# Designing a minibinder for a Eubacteriales phosphoesterase

How does a small helical protein grip a surface of loops and helices where oily side chains, charges and exposed backbone lie side by side? Burying hydrophobic groups pays, but every polar group stripped of water needs a new partner.

The target is a phosphoesterase from Eubacteriales: MKILVFSDSHGNVTNMKRAVEEERPDRIFHLGDVVRDAQVLAEAFPQIPLEYVCGNCDGYCDVPAQLIADVDGKRVMLTHGHLYHVKLGIGVLLEAARKARVDAVLFGHTHEALCTRHDDFWVLNPGSIRDPWRAGYGVLETGDGALTCHLMELK

The 66-residue binder starts as: QYRIKLSEKQMLRVFLSLFEDAVEERVSDESFLRSLEEAIEQFGGEKYSKTYEELKRLYEEWLASQ

Predicted complex (target, then binder):
């Protein structure tokens, strides 16, 4: 299974569409800022499941600020990260992810791409898909009982 | 089990970070207030309800001074 991870699109749906057309994923995660962009993307690709959370730029809506998705038996935490003050460091987010027993935690907000292994789970920030110089996204893959992730730059 | 309890100092850092984000990114008042409520629910529940009310009052006073 291949999943694309977008964050911080801030009005730029075009870059996400390009990534989806190139990668042809099975699922899409959007980490907020903003929910409207995720909804437009979902309308453009109605056959591809898309899950999303709200960011700090999103108003009141019925979209959660955090969720845990099942990905082939793996537990993947989605958060924008602003509630964990990730701009000041990710320690609180990492503790929350460990206590939740997730296999990966995905966050945004900083616009700083990150993909690393922490203890027994992945930590991924796809960066901003809007960034004019280095628009980026994440890729999650499952197979043979494993979950892996890596970063991509949009070309 | 998914939630962590934060000390009062840690919670203050969360609130200040949310306020700084709101100012720097010019988020709507609605978005900022939602973030405060979600942070309280996630990290403190009812024991931080007085903190939420006080921060909301201070934020509204700040807006009125702009």
């Amino acid at each position: 299974m291949k999943i694309l991870v977008f964050s911080d699109s801030h009005g730029n749906v075009t870059n996400m569409k390009r990534a989806v057309e190139e990668e042809r994923p099975d699922r899409i995660f959007h980490l907020g800022d903003v929910v409207r962009d995720a909804q437009v993307l979902a309308e453009a690709f109605p056959q591809i499941p898309l899950e999303y959370v709200c960011g700090n730029c999103d108003g009141y809506c019925d979209v959660p600020a955090q969720l845990i998705a099942d990905v082939d038996g793996k537990r993947v935490m989605l958060t924008h990260g602003h509630l964990y003050h990730v701009k000041l460091g990710i320690g609180v987010l990492l503790e929350a992810a460990r206590k939740a027993r997730v296999d990966a935690v995905l966050f945004g907000h900083t616009h700083e791409a990150l993909c690393t292994r922490h203890d027994d789970f992945w930590v991924l920030n796809p960066g901003s898909i809007r960034d004019p110089w280095r628009a980026g996204y994440g890729v999650l893959e499952t197979g043979d009982g494993a979950l892996t992730c890596h970063l991509m730059e949009l070309k | 089990q998914y939630r962590i309890k934060l000390s009062e100092k840690q919670m203050l850092r969360v609130f200040l970070s949310l306020f700084e984000d709101a100012v720097e990114e010019r988020v709507s008042d609605e978005s900022f207030l939602r973030s405060l409520e979600e942070a309280i629910e996630q990290f403190g529940g009812e024991k931080y309800s007085k903190t939420y009310e006080e921060l909301k009052r201070l934020y509204e006073e700040w807006l009125a001074s702009q």

All structures and binding effects here are computed predictions, not laboratory findings. Each round mutates the best binder so far, the incumbent, which stays unless beaten.

## Round 1: E30T/A39F

Problem: Binder E30 and A39, in helix 2, have no assignable contacts because the starting design docks uncertainly. In the model, does E30T/A39F tighten or loosen the complex?

Solution: It loosens the modelled complex. Docking remains uncertain, leaving no contacts to explain why.

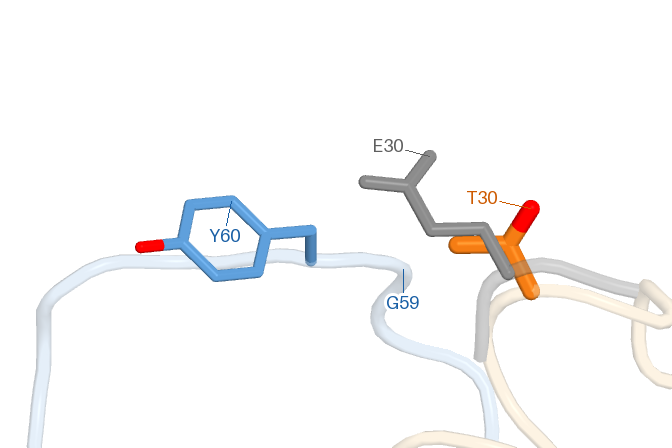
E30T near target G59 and Y60, with the old side chain gray, the new one orange and target residues blue. Here and below, any dashes link polar atoms that lie close in one sampled model; the text goes by what most predictions agree on, which may be fewer bonds.

## Round 2: F43H

Problem: Binder F43, also in helix 2, likewise has no known partners. Describe the change in predicted affinity from F43H.

Solution: Predicted affinity rises sharply, and this becomes the incumbent. A definite pose emerges, with H43 against target Y84 and hydrogen-bonded to the target's L83 backbone. Histidine keeps a flat ring while adding polar nitrogens, which probably lets it fix the binder's position as phenylalanine cannot.

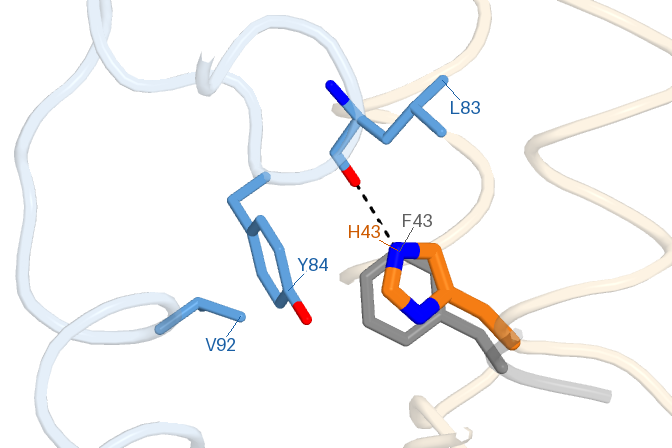
F43H with target L83, Y84 and V92.

## Round 3: Y2F/I4F

Problem: In the binder's N-terminal loop, Y2 touches target A100 and hydrogen-bonds through its backbone to target Q66; I4 touches target A96. Any predicted binding penalty from Y2F/I4F?

Solution: None; the model gives a bonus, and both mutations stay. F2 covers target A96 and A100, while F4 spans E95, A96 and K99. The Q66 bond goes, and binder L6 and Q10 leave target V92. Rings plausibly suit this helix's small alanines and the carbon stems of its charged residues.

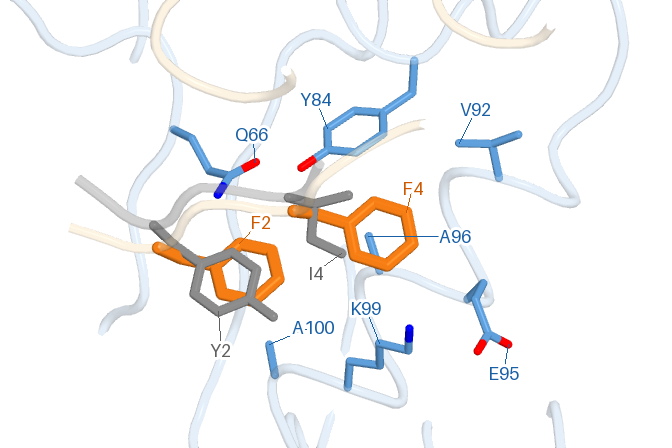
Y2F/I4F with target Q66, Y84, V92, E95, A96, K99 and A100.

## Round 4: R13G/S35R

Problem: Binder R13, in helix 1, grazes target H85 and L88; S35, in helix 2, brushes target N56, H82 and L83. Does R13G/S35R tighten or loosen the modelled complex?

Solution: It loosens it greatly, and no reliable pose remains. Glycine may weaken the helix, or arginine may crowd a spot that fits serine; we cannot separate the two.

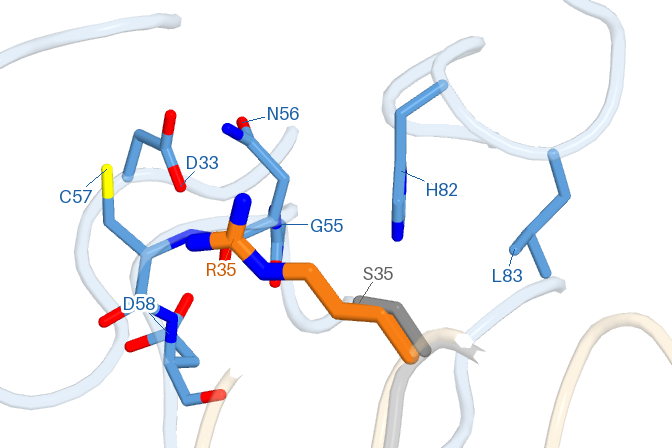
S35R laid onto the incumbent's pose, near target N56, H82 and L83.

## Round 5: E37L/A39L

Problem: In binder helix 2, E37 leans on and hydrogen-bonds to target Y60, while A39 skims target L83. How does predicted affinity respond to E37L/A39L?

Solution: It falls steeply, and docking becomes uncertain. Leucine cannot replace glutamate's hydrogen bond, and position 39 may lack room for it. Either could be responsible.

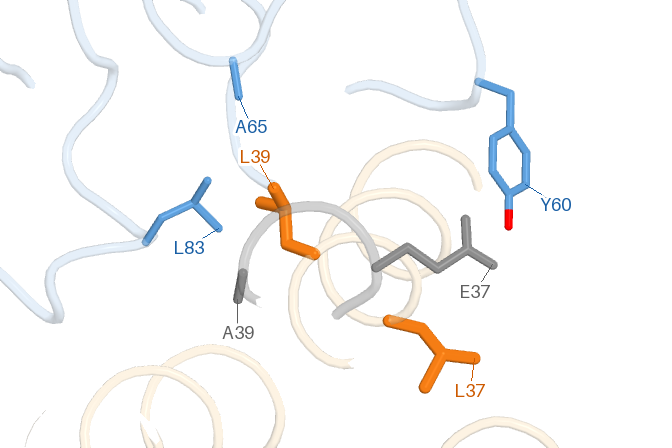
E37L/A39L laid onto the incumbent's pose, with target Y60, A65 and L83.

## Round 6: F4L

Problem: Binder F4 lies across target E95, A96 and K99. Any predicted penalty from F4L?

Solution: Yes, the model imposes one. L4 keeps target A96 and K99 but misses E95. Binder F2 picks up target K99, while binder E38 leaves target A65. Leucine probably covers this helix less fully than a broad ring.

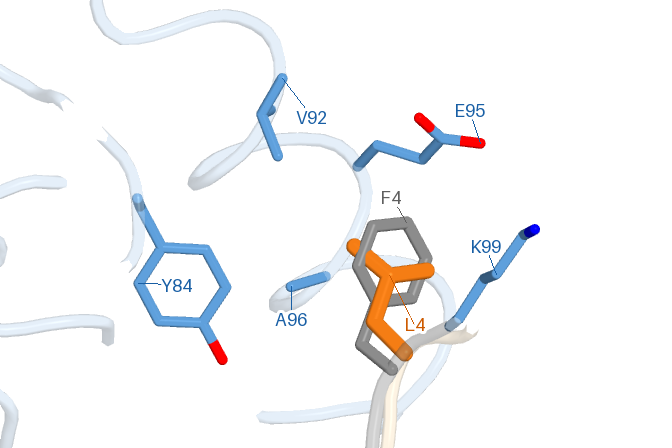
F4L with target Y84, V92, E95, A96 and K99.

## Round 7: V14T

Problem: Binder V14, in helix 1, nestles against target L83 and H85. In the model, does V14T tighten or loosen the complex?

Solution: It loosens the modelled complex drastically, and the binder no longer docks convincingly. Threonine has nearly valine's shape but swaps a methyl for a hydroxyl. Burying that polar group beside a leucine is the likely cost.

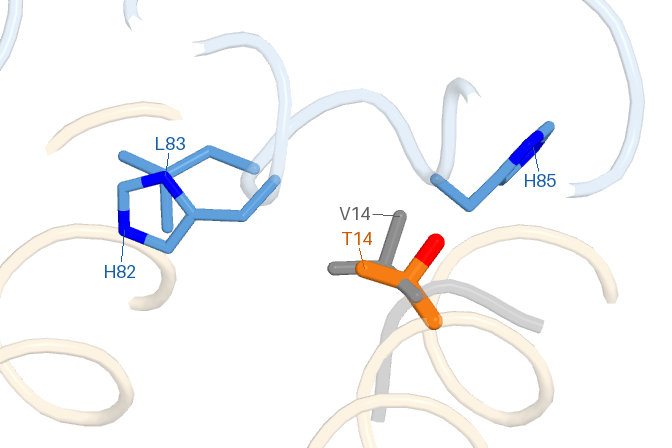
V14T laid onto the incumbent's pose, with target H82, L83 and H85.

## Round 8: R34L

Problem: Binder R34, in helix 2, lies along target C54, G59 and Y60 and hydrogen-bonds to the G59 backbone. Describe the predicted affinity change from R34L.

Solution: Predicted affinity falls. L34 touches only target G59, and binder E30 loses its hold on target Y60, though binder Q42 now presses on target Q66. This loop appears to need arginine's reach and hydrogen-bond donors.

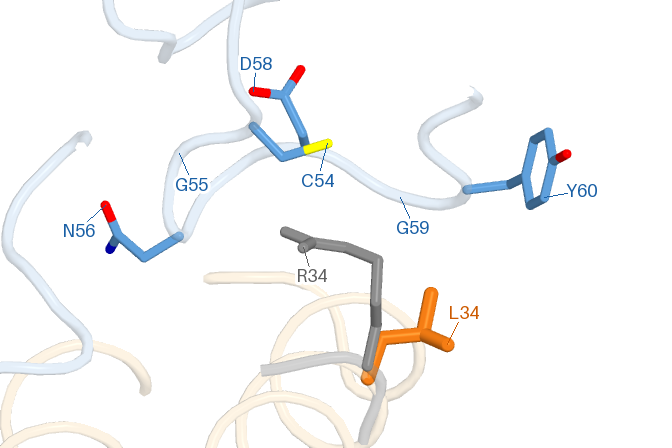
R34L with the target loop that includes C54, G59 and Y60.

## Round 9: R13L/E37F

Problem: Binder R13 lightly touches target H85 and L88; binder E37 packs against and hydrogen-bonds to target Y60. Any predicted penalty from R13L/E37F?

Solution: Yes, a heavy one, with no dependable pose. Both positions have figured in earlier setbacks, always alongside another mutation. Their charges may matter, but neither is tested alone.

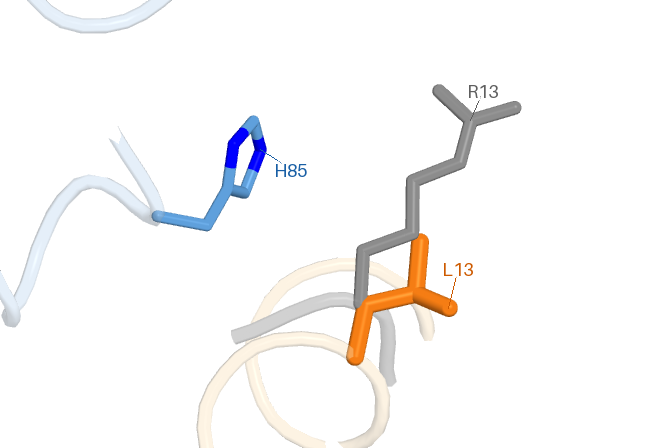
R13L laid onto the incumbent's pose, beside target H85.

## Round 10: E38K

Problem: Binder E38, in helix 2, rests on target A65 and L83. Does E38K tighten or loosen the modelled complex?

Solution: It loosens it. K38 moves to target C54 and hydrogen-bonds to the target's V63 backbone. Binder R34 loses target C54, and binder E30 its bond to the target's Y60 backbone. The long, positive lysine may compete with R34 for this loop.

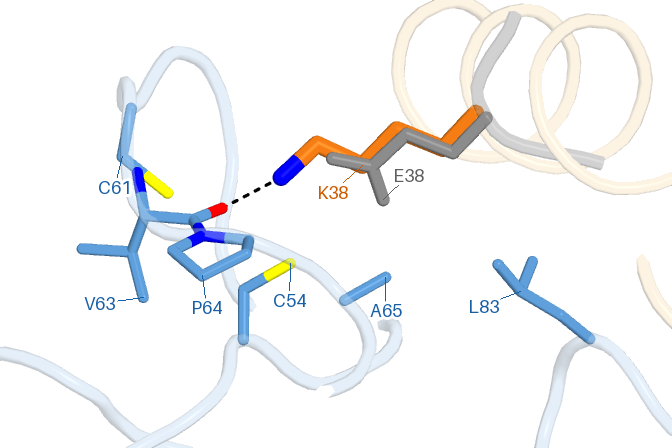
E38K with target C54, V63, A65 and L83.

## Round 11: V27P

Problem: Binder V27, in the loop between the helices, sits on target C57. What does V27P do to predicted affinity?

Solution: Predicted affinity plunges. P27 only grazes target N56 and C57. Although binder Q42 gains packing on target Q66, binder F2, V14 and R34 lose target A96, H85 and C54, respectively. Proline's rigid backbone may shift the helices, spreading the damage.

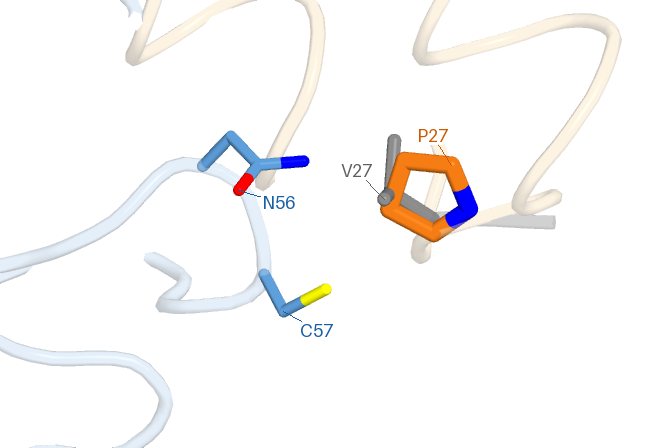
V27P with target N56 and C57.

## Round 12: Q42M

Problem: Binder Q42, in helix 2, hydrogen-bonds to target Q66. Any predicted penalty from Q42M?

Solution: None; a modelled bonus makes this the incumbent. M42 packs against target Q66, L83 and Y84, while binder V14 slips off L83. Flexible, oily methionine seems to gain more here than an exposed hydrogen bond was worth.

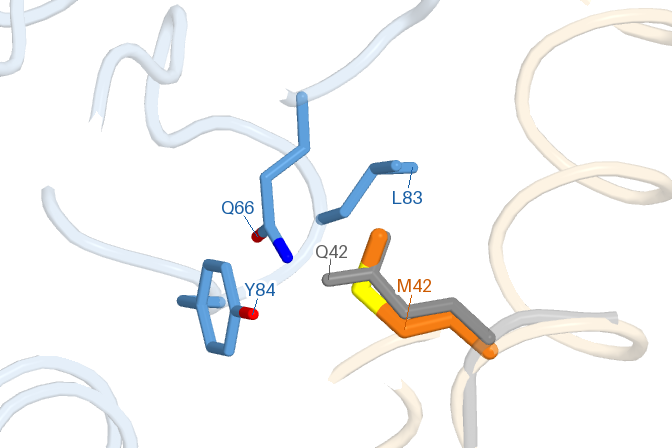
Q42M with target Q66, L83 and Y84.

## Round 13: E30M/M42A

Problem: Binder E30 touches target G59 and Y60, bonding to the Y60 backbone; binder M42 covers target Q66, L83 and Y84. Does E30M/M42A tighten or loosen the modelled complex?

Solution: Neither; it is about unchanged, and the incumbent stays. M30 finds no lasting partner, and A42 scarcely reaches target Q66. Binder V14 regains target L83, but L18, R34 and E37 each lose some hold on the target. The contacts do not explain the tie, which cautions against calling M42 indispensable.

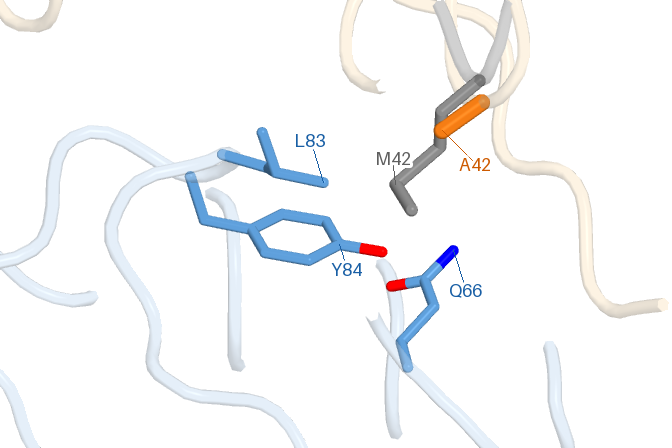
M42A with target Q66, L83 and Y84.

## Round 14: F19Y/S31A

Problem: Binder F19, in helix 1, has no persistent target contact. Binder S31, in helix 2, touches target C57 and hydrogen-bonds to the backbone of C57, D58 and G59. Describe the predicted affinity change from F19Y/S31A.

Solution: Predicted affinity rises, and both mutations are kept. Y19 stays clear of the target; A31 retains target C57 without the hydrogen bonds. Contacts do not account for the gain. Alanine's preference for helices might help, as might tyrosine's polarity.

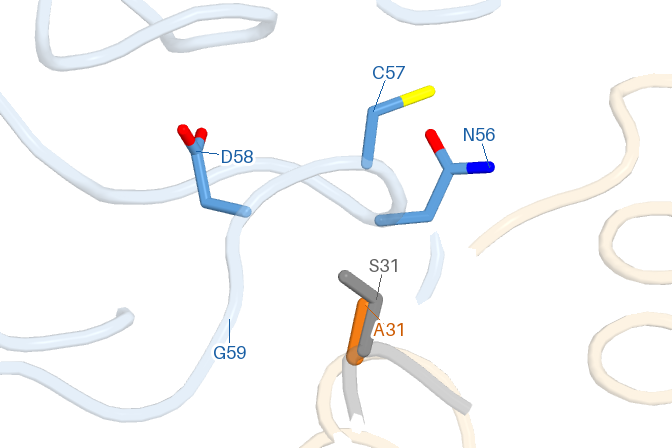
S31A with target N56, C57, D58 and G59.

## Round 15: F4L

Problem: In the present incumbent, binder F4 still spans target E95, A96 and K99. Any predicted penalty from F4L in this setting?

Solution: Yes, a penalty again. This time L4 keeps the same target partners, so losing E95 cannot be the general explanation. The ring's broader surface is an inference that fits both rounds.

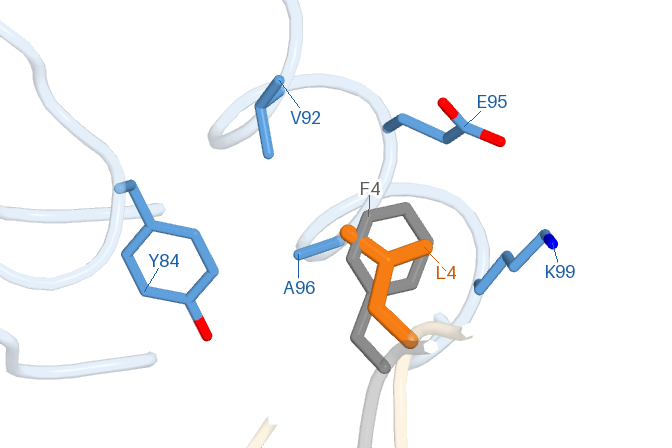
F4L with target Y84, V92, E95, A96 and K99.

## Round 16: S17H/H43S

Problem: Binder S17, in helix 1, touches target H85; binder H43 packs against target Y84 and bonds to the L83 backbone. Does S17H/H43S tighten or loosen the modelled complex?

Solution: It loosens it severely. H17 reaches target H85 and L88, but S43 has no stable contact, and binder M42 leaves target Q66. New contacts from binder F2 and R13 do not compensate. Given round 2, losing H43 is the likelier cause, though H17 could contribute.

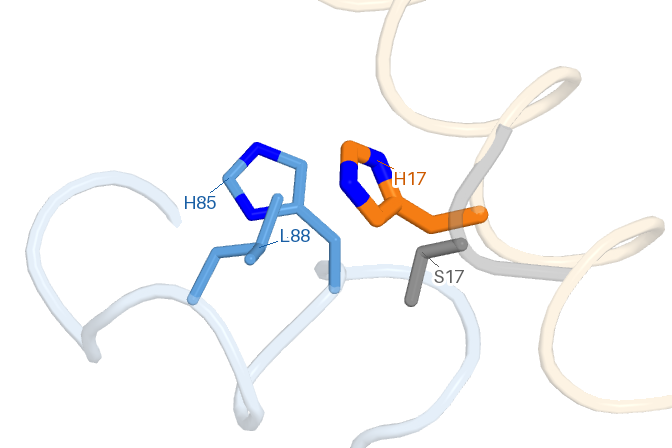
S17H with target H85 and L88.

## Round 17: D29L/E38D

Problem: In binder helix 2, D29 has no regular target partner, while E38 rests on target A65 and L83. How does predicted affinity change with D29L/E38D?

Solution: Predicted affinity rises, giving a new incumbent. L29 stays off the target, D38 keeps target A65 and L83, and binder A31 adds target D58. A shorter acid may let the helix settle closer, but the credit cannot be divided.

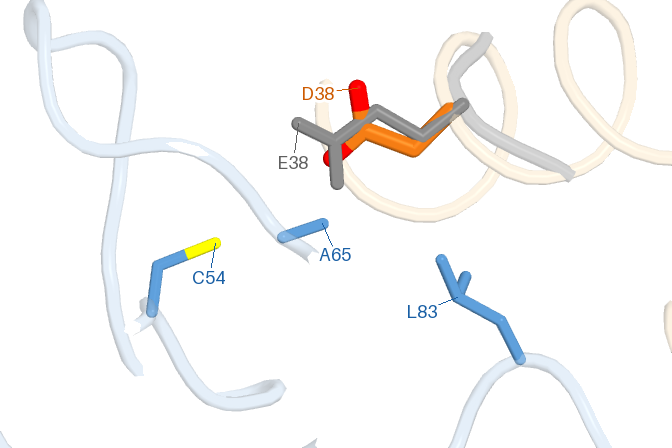
E38D with target C54, A65 and L83.

## What this target wants

The best design carries Y2F/I4F/F19Y/D29L/S31A/E38D/Q42M/F43H and is predicted to bind far better than the start: QFRFKLSEKQMLRVFLSLYEDAVEERVSLEAFLRSLEDAIEMHGGEKYSKTYEELKRLYEEWLASQ

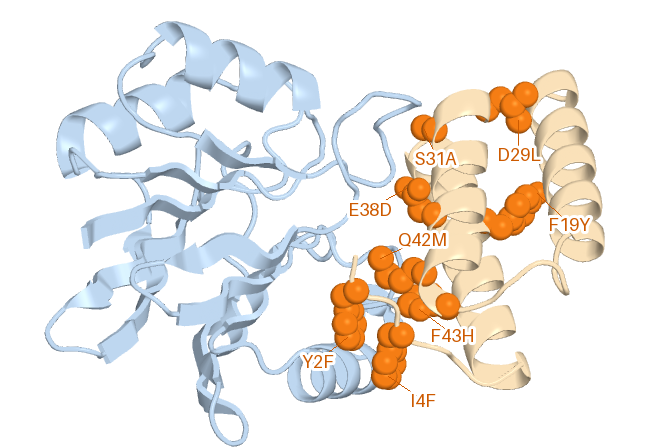
The final complex, with the target pale blue, the binder pale orange and side chains that differ from the start as orange spheres.

Around target L83, Y84 and H85, the predictions favor hydrophobic binder residues, V14, L18 and less decisively M42, together with H43, whose ring both packs and hydrogen-bonds to backbone. Against the target helix bearing A96 and K99, they favor phenylalanine at binder position 4, accompanied by F2.

Along the target loop from C54 to Y60, the favored binder has V27 and a small A31 against C57, with R34 bonding to backbone and E30 and E37 engaging Y60. Binder position 38 suits an acid better than lysine. Binder D21 and E25 form modelled salt bridges with target K87, though neither is tested, and E25 sits near the like-charged target D33.

The predictions discourage a hydroxyl at binder position 14, proline at 27, lysine at 38 and leucine at 4 or 34. Paired mutations also suggest caution about replacing R13, E37 or H43, or enlarging S35 or A39.